# Side-chain substitutions in a minibinder for ribosomal protein bL12

Target, large ribosomal subunit protein bL12: MEGMVKIIEQMSVLELSELVKVLEDRFGVSAAPAVAAVAAAGAPGAGAGAEEEKSVFDVILTDIGPKKINVIKEVRALTSLGLKEAKDLVEAAPKEVKTELPKEEAEKMKKQLEAAGAKVELK

Starting design, a 94-residue helical minibinder: SYYYAYRFRRRNAVVNAIEATIRRLAPNLDIEGLFEMLLDIIEFLDNRYGEKATERLYREFMKLYDRAKKEGMSKDEIIEEFTKILRRFFRRLQ

This is the structural model for those sequences.
């Protein structure tokens, strides 16, 4: 028993139905995953083209490679994001993992993500 | 007694329903896709029960993923092992 709150809440029938529906929507029929294209509508600052100064770097996950789950694992370890946030970040690639890092930290993060099979750029 | 038997049956019914859904969808997926689906299930549970409750579930899942890649596990074997992991998770919630 790990929680300080003793919760005996079991997954409700409604919650189970929601899980099943989510899985069927994502993995069921031949419908392409309905990744919301609406992100493009709310993307201020996209393509700013700004060049970075030398003292700090942004770590950009450019290609997740064939080991998506390993990349999610490393993103969680490197950023302390929750599972959902890390998964969303990885699936949204190309995406910034961290910004304005000192060179040494950025290179360490790049190396760890590349070891998980991703392609990473420092900008 | 009745309370414990009810909770035991409820927990098993939830896990069995999740397993059935996995098995229904698995033929559409390759091994990596299957693991993506299993991770989505973990994400759902994490959102519901919190990271502290799901930390061990995630670790066991990652060990299964690593093992499956090294040993070339079949979909059936992966689903069997994940179902066991889910049963342990729900047992710990009590």

The site spans two regions of the target. One runs from Met11 through a helical stretch containing Leu19, Leu23 and Phe27. The other mixes hydrophobic Ile69 and Leu83 with basic Lys73, Arg76 and Lys87.

All structures and binding outcomes here are computed predictions, not experimental measurements. Each candidate alters the binder and is compared with the working design, the best so far.

## Thr21→Val

Problem: What does Thr21→Val in helix 1 do to predicted binding?

Solution: It stays about the same. Valine keeps threonine's contact with target Leu23 and adds Val20, while binder Arg10 loses its hydrogen bond to the target's Met11 backbone. The substitution is not kept.

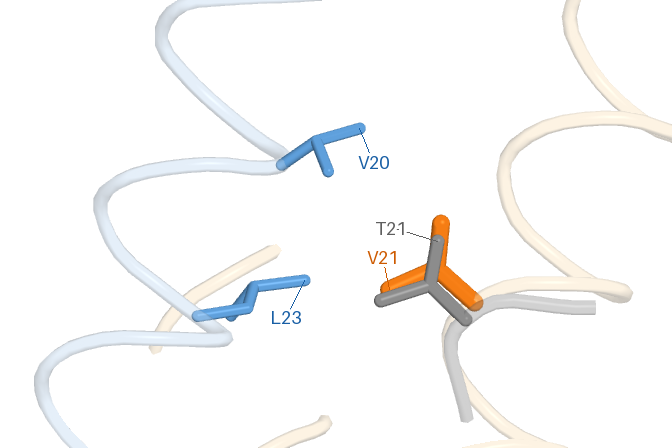
Thr21→Val beside target Val20 and Leu23, with the old side chain gray, the new one orange and target residues blue. In every panel, a dashed line is a polar contact in that particular model; some don't hold up in repeat predictions, and the text doesn't count them.

## Arg7→Met

Problem: How does Arg7→Met, early in helix 1, fare?

Solution: It is predicted to be harmless, but is not adopted. Arginine grazes target Ile8 and Gln10, and methionine only Ile8, so the charge probably contributes little.

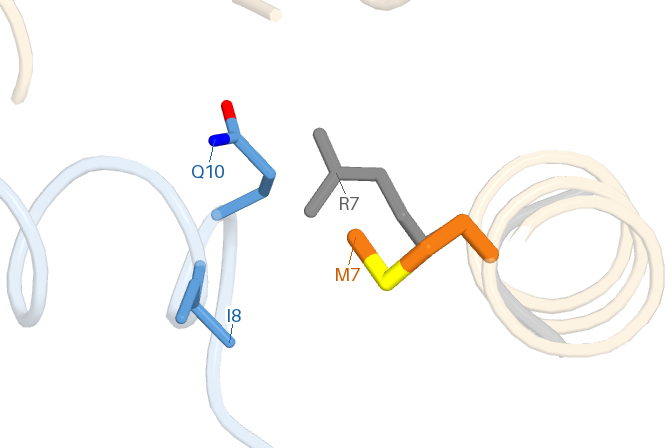
Arg7→Met with target Ile8 and Gln10.

## Met62→Phe

Problem: What follows from Met62→Phe in helix 3?

Solution: Predicted binding is much stronger, and this becomes the working design. Methionine lay against target Ile69 and Lys73; phenylalanine sits against Ile72, Leu83 and Lys87 in a shifted pose. Binder Glu43 now reaches target Ile69, binder Glu55 pairs with Lys68, and binder Tyr58 hydrogen-bonds to Glu91. The rigid ring plausibly suits this hydrophobic patch, though the whole rearrangement may contribute.

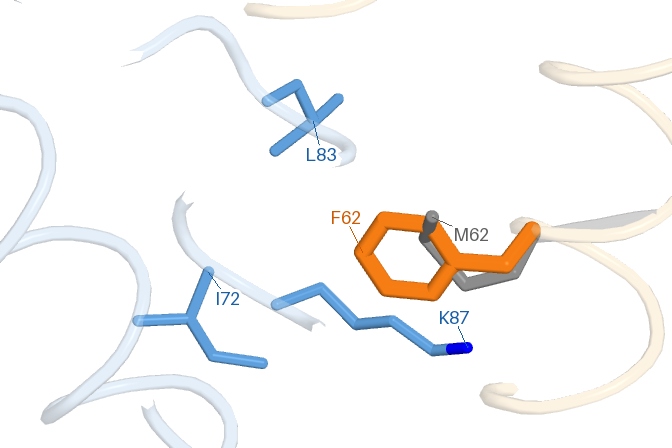
Met62→Phe with target Ile72, Leu83 and Lys87, the old binder overlaid on the new pose.

## Ile42→Leu + Glu51→Gln

Problem: How does Ile42→Leu + Glu51→Gln, in helices 2 and 3, compare?

Solution: The calculation favors the pair, and both carry forward. Leucine rests against target Ile69, which isoleucine only brushed. Glutamine trades glutamate's salt bridge with target Lys68 for packing and a hydrogen bond to that residue's backbone. Either improved fit could explain the gain.

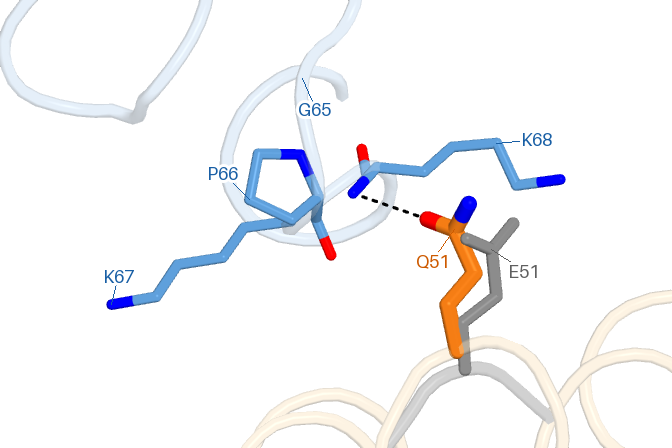
Glu51→Gln with target Gly65, Pro66, Lys67 and Lys68.

## Tyr6→Arg

Problem: Does Tyr6→Arg in helix 1 matter?

Solution: Predicted binding is essentially unchanged, so tyrosine stays. It only skims target Met4, and arginine finds no lasting partner, suggesting a peripheral position.

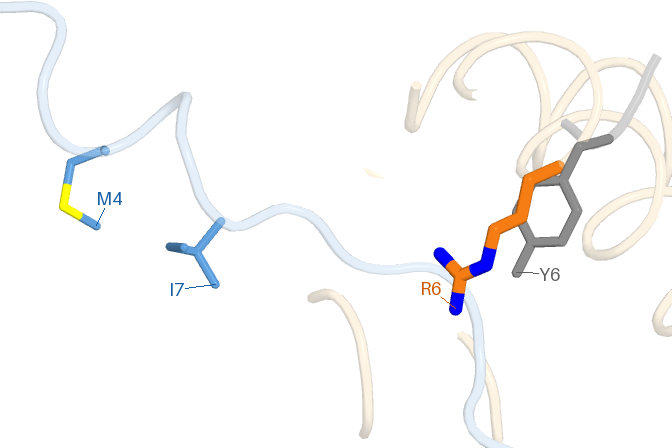
Tyr6→Arg with target Met4 and Ile7.

## Asp46→Gln

Problem: What is the effect of Asp46→Gln in helix 2?

Solution: It is predicted to be helpful and joins the working design. Aspartate simply leaned on target Ile69. Glutamine keeps that contact, reaches Lys67, and hydrogen-bonds to Asn70 and the backbone of Lys68 and Ile69. Binder Gln51 also gains a bond to the target's Gly65 backbone. A longer amide, able to donate and accept hydrogen bonds, seems well matched to this loop and helix start.

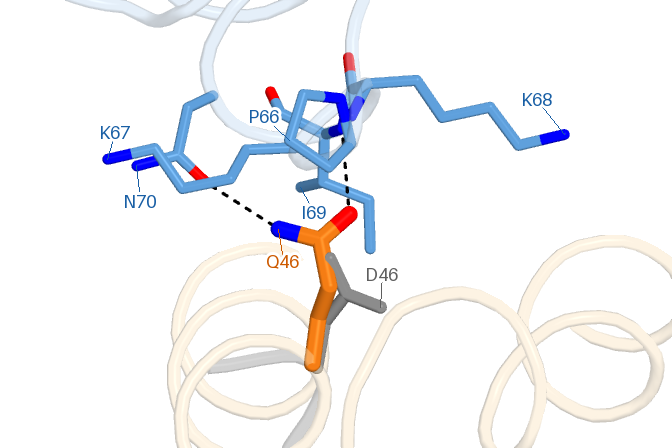
Asp46→Gln with target Pro66 through Asn70.

## Tyr49→Pro

Problem: What happens with Tyr49→Pro in helix 2?

Solution: Predicted binding is far weaker, and tyrosine is retained. Its hydrogen bond to the target's Met11 backbone disappears, and proline hardly reaches Glu15. Binder Gln46 also loses its bonds to the target backbone. Proline lacks a backbone NH and may distort the helix, spreading the damage.

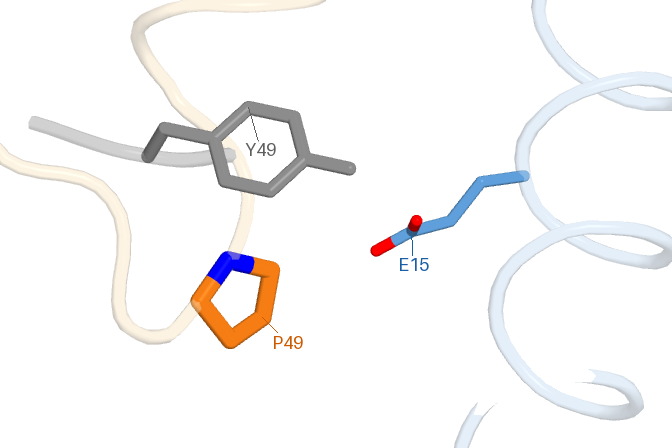
Tyr49→Pro with target Glu15, the old binder overlaid on the new pose.

## Asp66→Glu

Problem: Does Asp66→Glu in helix 3 change the prediction?

Solution: The calculation is indifferent, and aspartate stays. Glutamate still lies against target Lys84 but lacks aspartate's salt bridge to it, so that bridge appears dispensable.

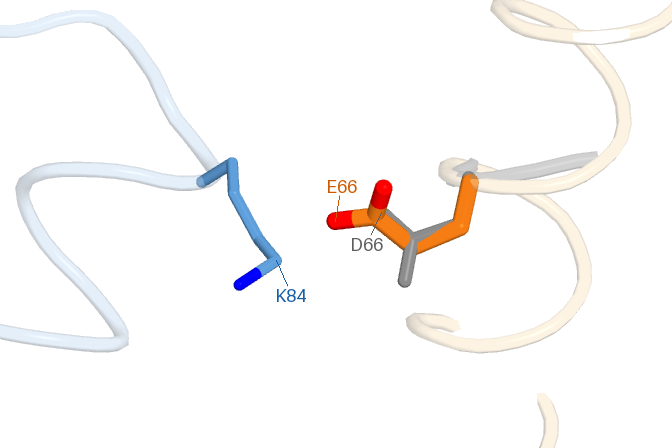
Asp66→Glu with target Lys84.

## Met37→Ile

Problem: How does the calculation treat Met37→Ile in helix 2?

Solution: It comes out level and is set aside. Isoleucine preserves methionine's contact with target Phe27 and adds Leu23. Either hydrophobic side chain apparently serves.

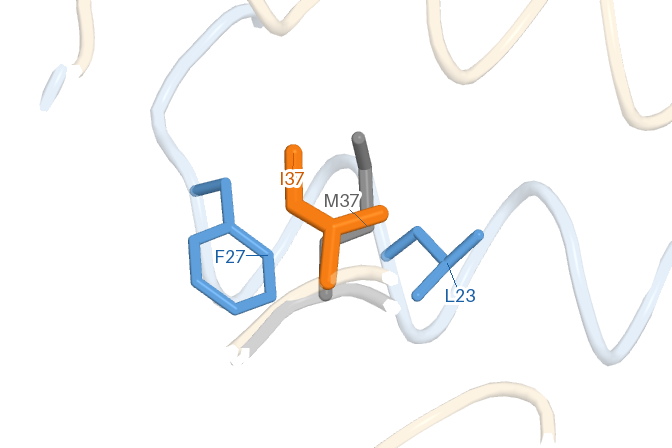
Met37→Ile with target Leu23 and Phe27.

## Arg48→Lys

Problem: What does Arg48→Lys in helix 2 do?

Solution: Predicted binding holds steady, and arginine remains. Both residues form a salt bridge with target Glu15, which likely explains the tie; lysine's added contact with Met11 brings no evident gain.

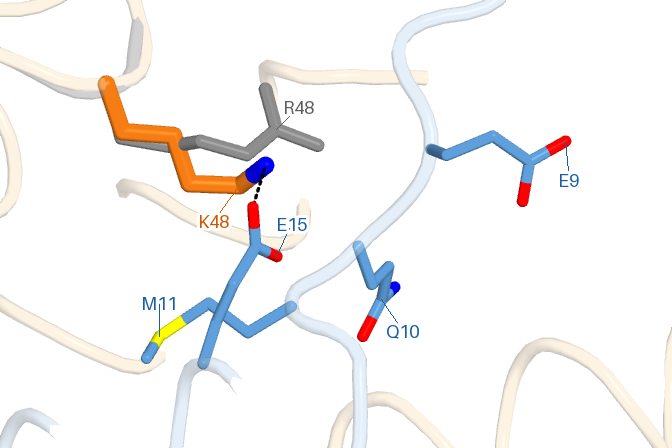
Arg48→Lys with target Glu9, Gln10, Met11 and Glu15.

## Asp66→Ser

Problem: How does Asp66→Ser in helix 3 fare?

Solution: The calculation disfavors it, so it is dropped. Serine loses the salt bridge and nearly all contact with target Lys84. Since glutamate was tolerated without the bridge, the loss probably reflects shorter reach or the missing negative charge.

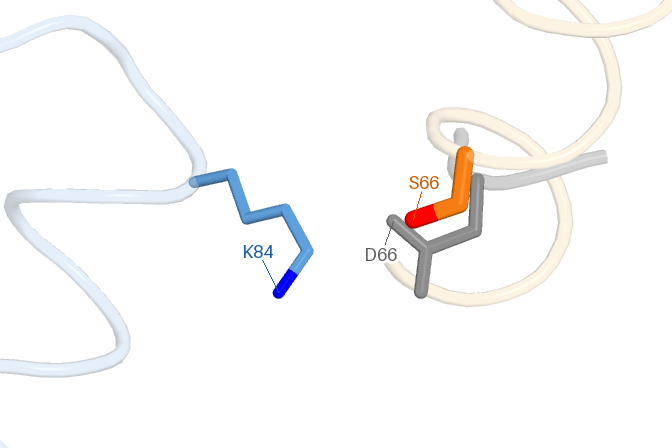
Asp66→Ser with target Lys84.

## Ile18→Met

Problem: What results from Ile18→Met in helix 1?

Solution: Predicted binding is much the same, leaving isoleucine in place. Methionine keeps the contact with target Leu19 and extends to Met11 and Leu16. Touching more residues does not necessarily improve a prediction.

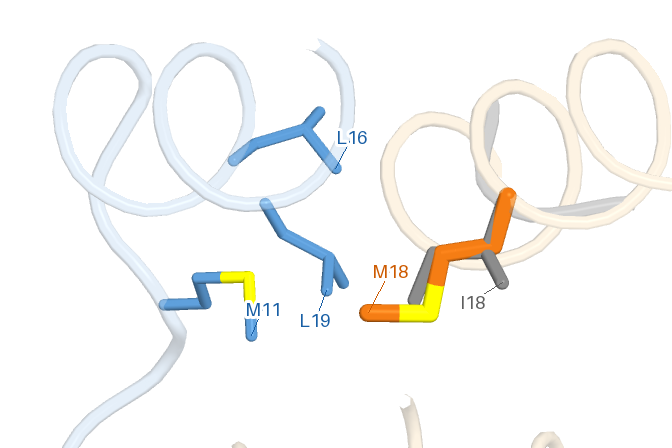
Ile18→Met with target Met11, Leu16 and Leu19.

## Arg11→Tyr + Gln46→Asp

Problem: What is predicted for Arg11→Tyr + Gln46→Asp, in helices 1 and 2?

Solution: The pair is predicted to be harmful and is discarded. Binder position 11 grazes target Gln10 either way. Aspartate retains only the contact with target Ile69, giving up glutamine's hydrogen bonds, and binder Gln51 lets go of target Gly65 and Pro66. Position 46 is the likely cause, since the opposite substitution alone was favored.

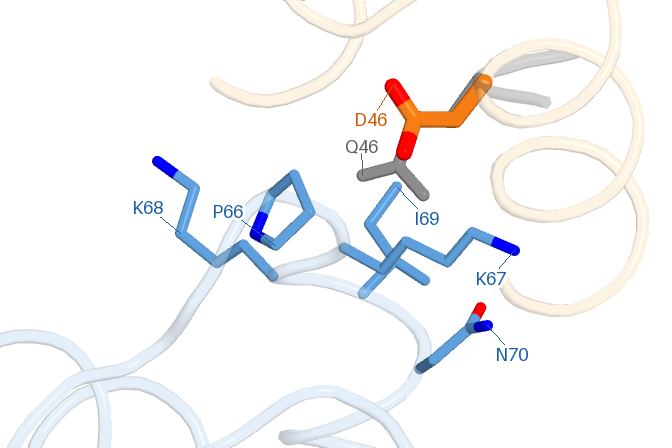
Gln46→Asp with target Pro66 through Asn70.

## Arg11→Asp + Val14→Ile

Problem: How does Arg11→Asp + Val14→Ile in helix 1 compare?

Solution: The calculation shows no clear preference, and neither is kept. Aspartate loses arginine's faint contact with target Gln10, while isoleucine meets target Met11 as valine did. Little changes at the interface.

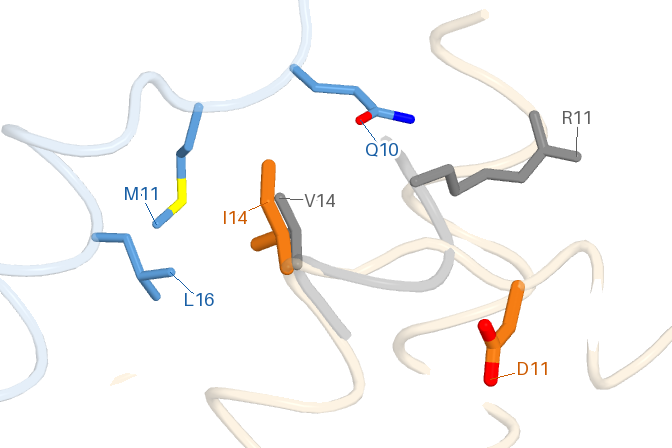
Arg11→Asp + Val14→Ile with target Gln10, Met11 and Leu16.

## Gly33→Leu + Glu55→Gln

Problem: What follows from Gly33→Leu + Glu55→Gln, in helices 2 and 3?

Solution: The pair is strongly disfavored by the calculation and is dropped. Leucine, like glycine, scarcely meets target Phe27. Glutamine forfeits glutamate's salt bridge to target Lys68, and binder Gln51 and Asp66 lose packing against Lys68 and Lys84, respectively. The lost charge is a plausible cause, but leucine's bulk cannot be excluded.

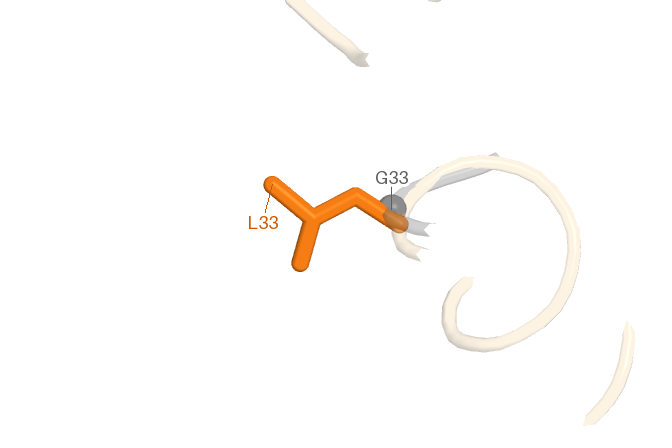
Gly33→Leu, with no target residue near enough to draw.

## Glu43→Asp + Tyr65→Met

Problem: What does Glu43→Asp + Tyr65→Met, in helices 2 and 3, do?

Solution: Predicted binding is much weaker, so neither carries forward. The shorter aspartate keeps the contact with target Ile69 and the salt bridge to Lys73 but loses Asn70. Methionine covers target Leu83 and Lys84 as tyrosine did. Binder Gln46 and Gln51 lose bonds to the target's Lys68 and Gly65 backbone, respectively, while binder Glu32 gains a salt bridge to Arg76. A disturbed hydrogen-bond network may be responsible, but neither substitution is tested alone.

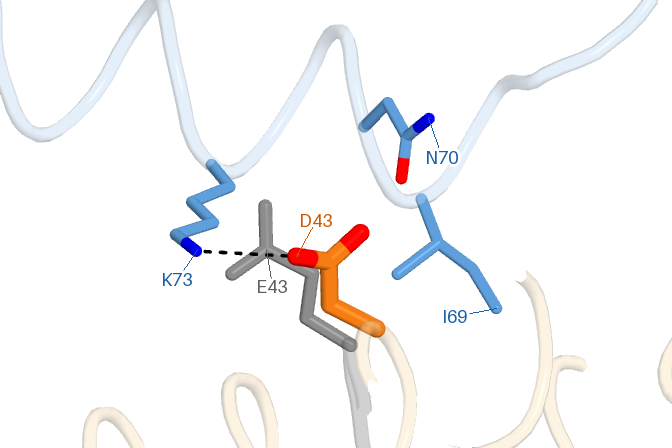
Glu43→Asp with target Ile69, Asn70 and Lys73.

## The final design

The best design carries Ile42→Leu + Asp46→Gln + Glu51→Gln + Met62→Phe. Its predicted binding is far stronger than the starting design's, and its interface is modelled with confidence.

Final sequence: SYYYAYRFRRRNAVVNAIEATIRRLAPNLDIEGLFEMLLDILEFLQNRYGQKATERLYREFFKLYDRAKKEGMSKDEIIEEFTKILRRFFRRLQ

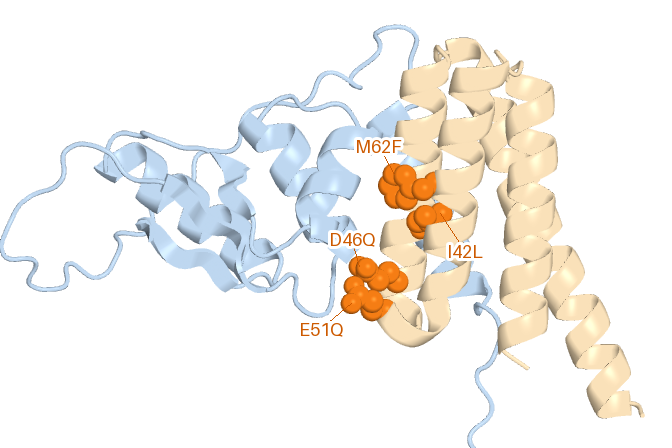
The final complex, with the target pale blue, the binder pale orange and the substituted side chains as orange spheres.

## What this target wants from a binder

The predictions favor hydrophobic coverage of both regions. Binder Phe62 provides a ring against target Ile72 and Leu83, while Leu42 meets Ile69. Binder positions 14, 18, 21 and 37 cover the target from Met11 to Phe27 and tolerate the hydrophobic alternatives tried.

Along target Gly65 to Asn70, the predictions favor long polar side chains: glutamine at binder position 46, supported by Gln51 and Glu43. They also favor an acidic residue at binder position 66 beside target Lys84, and accept arginine or lysine at 48 opposite target Glu15.

The calculations argue against proline at binder position 49, serine at 66 and aspartate at 46. Binder Gly33, Glu43, Glu55 and Tyr65 are safest left alone, although that evidence comes only from paired substitutions. The changes tried at peripheral positions 6, 7 and 11 offer no predicted gain.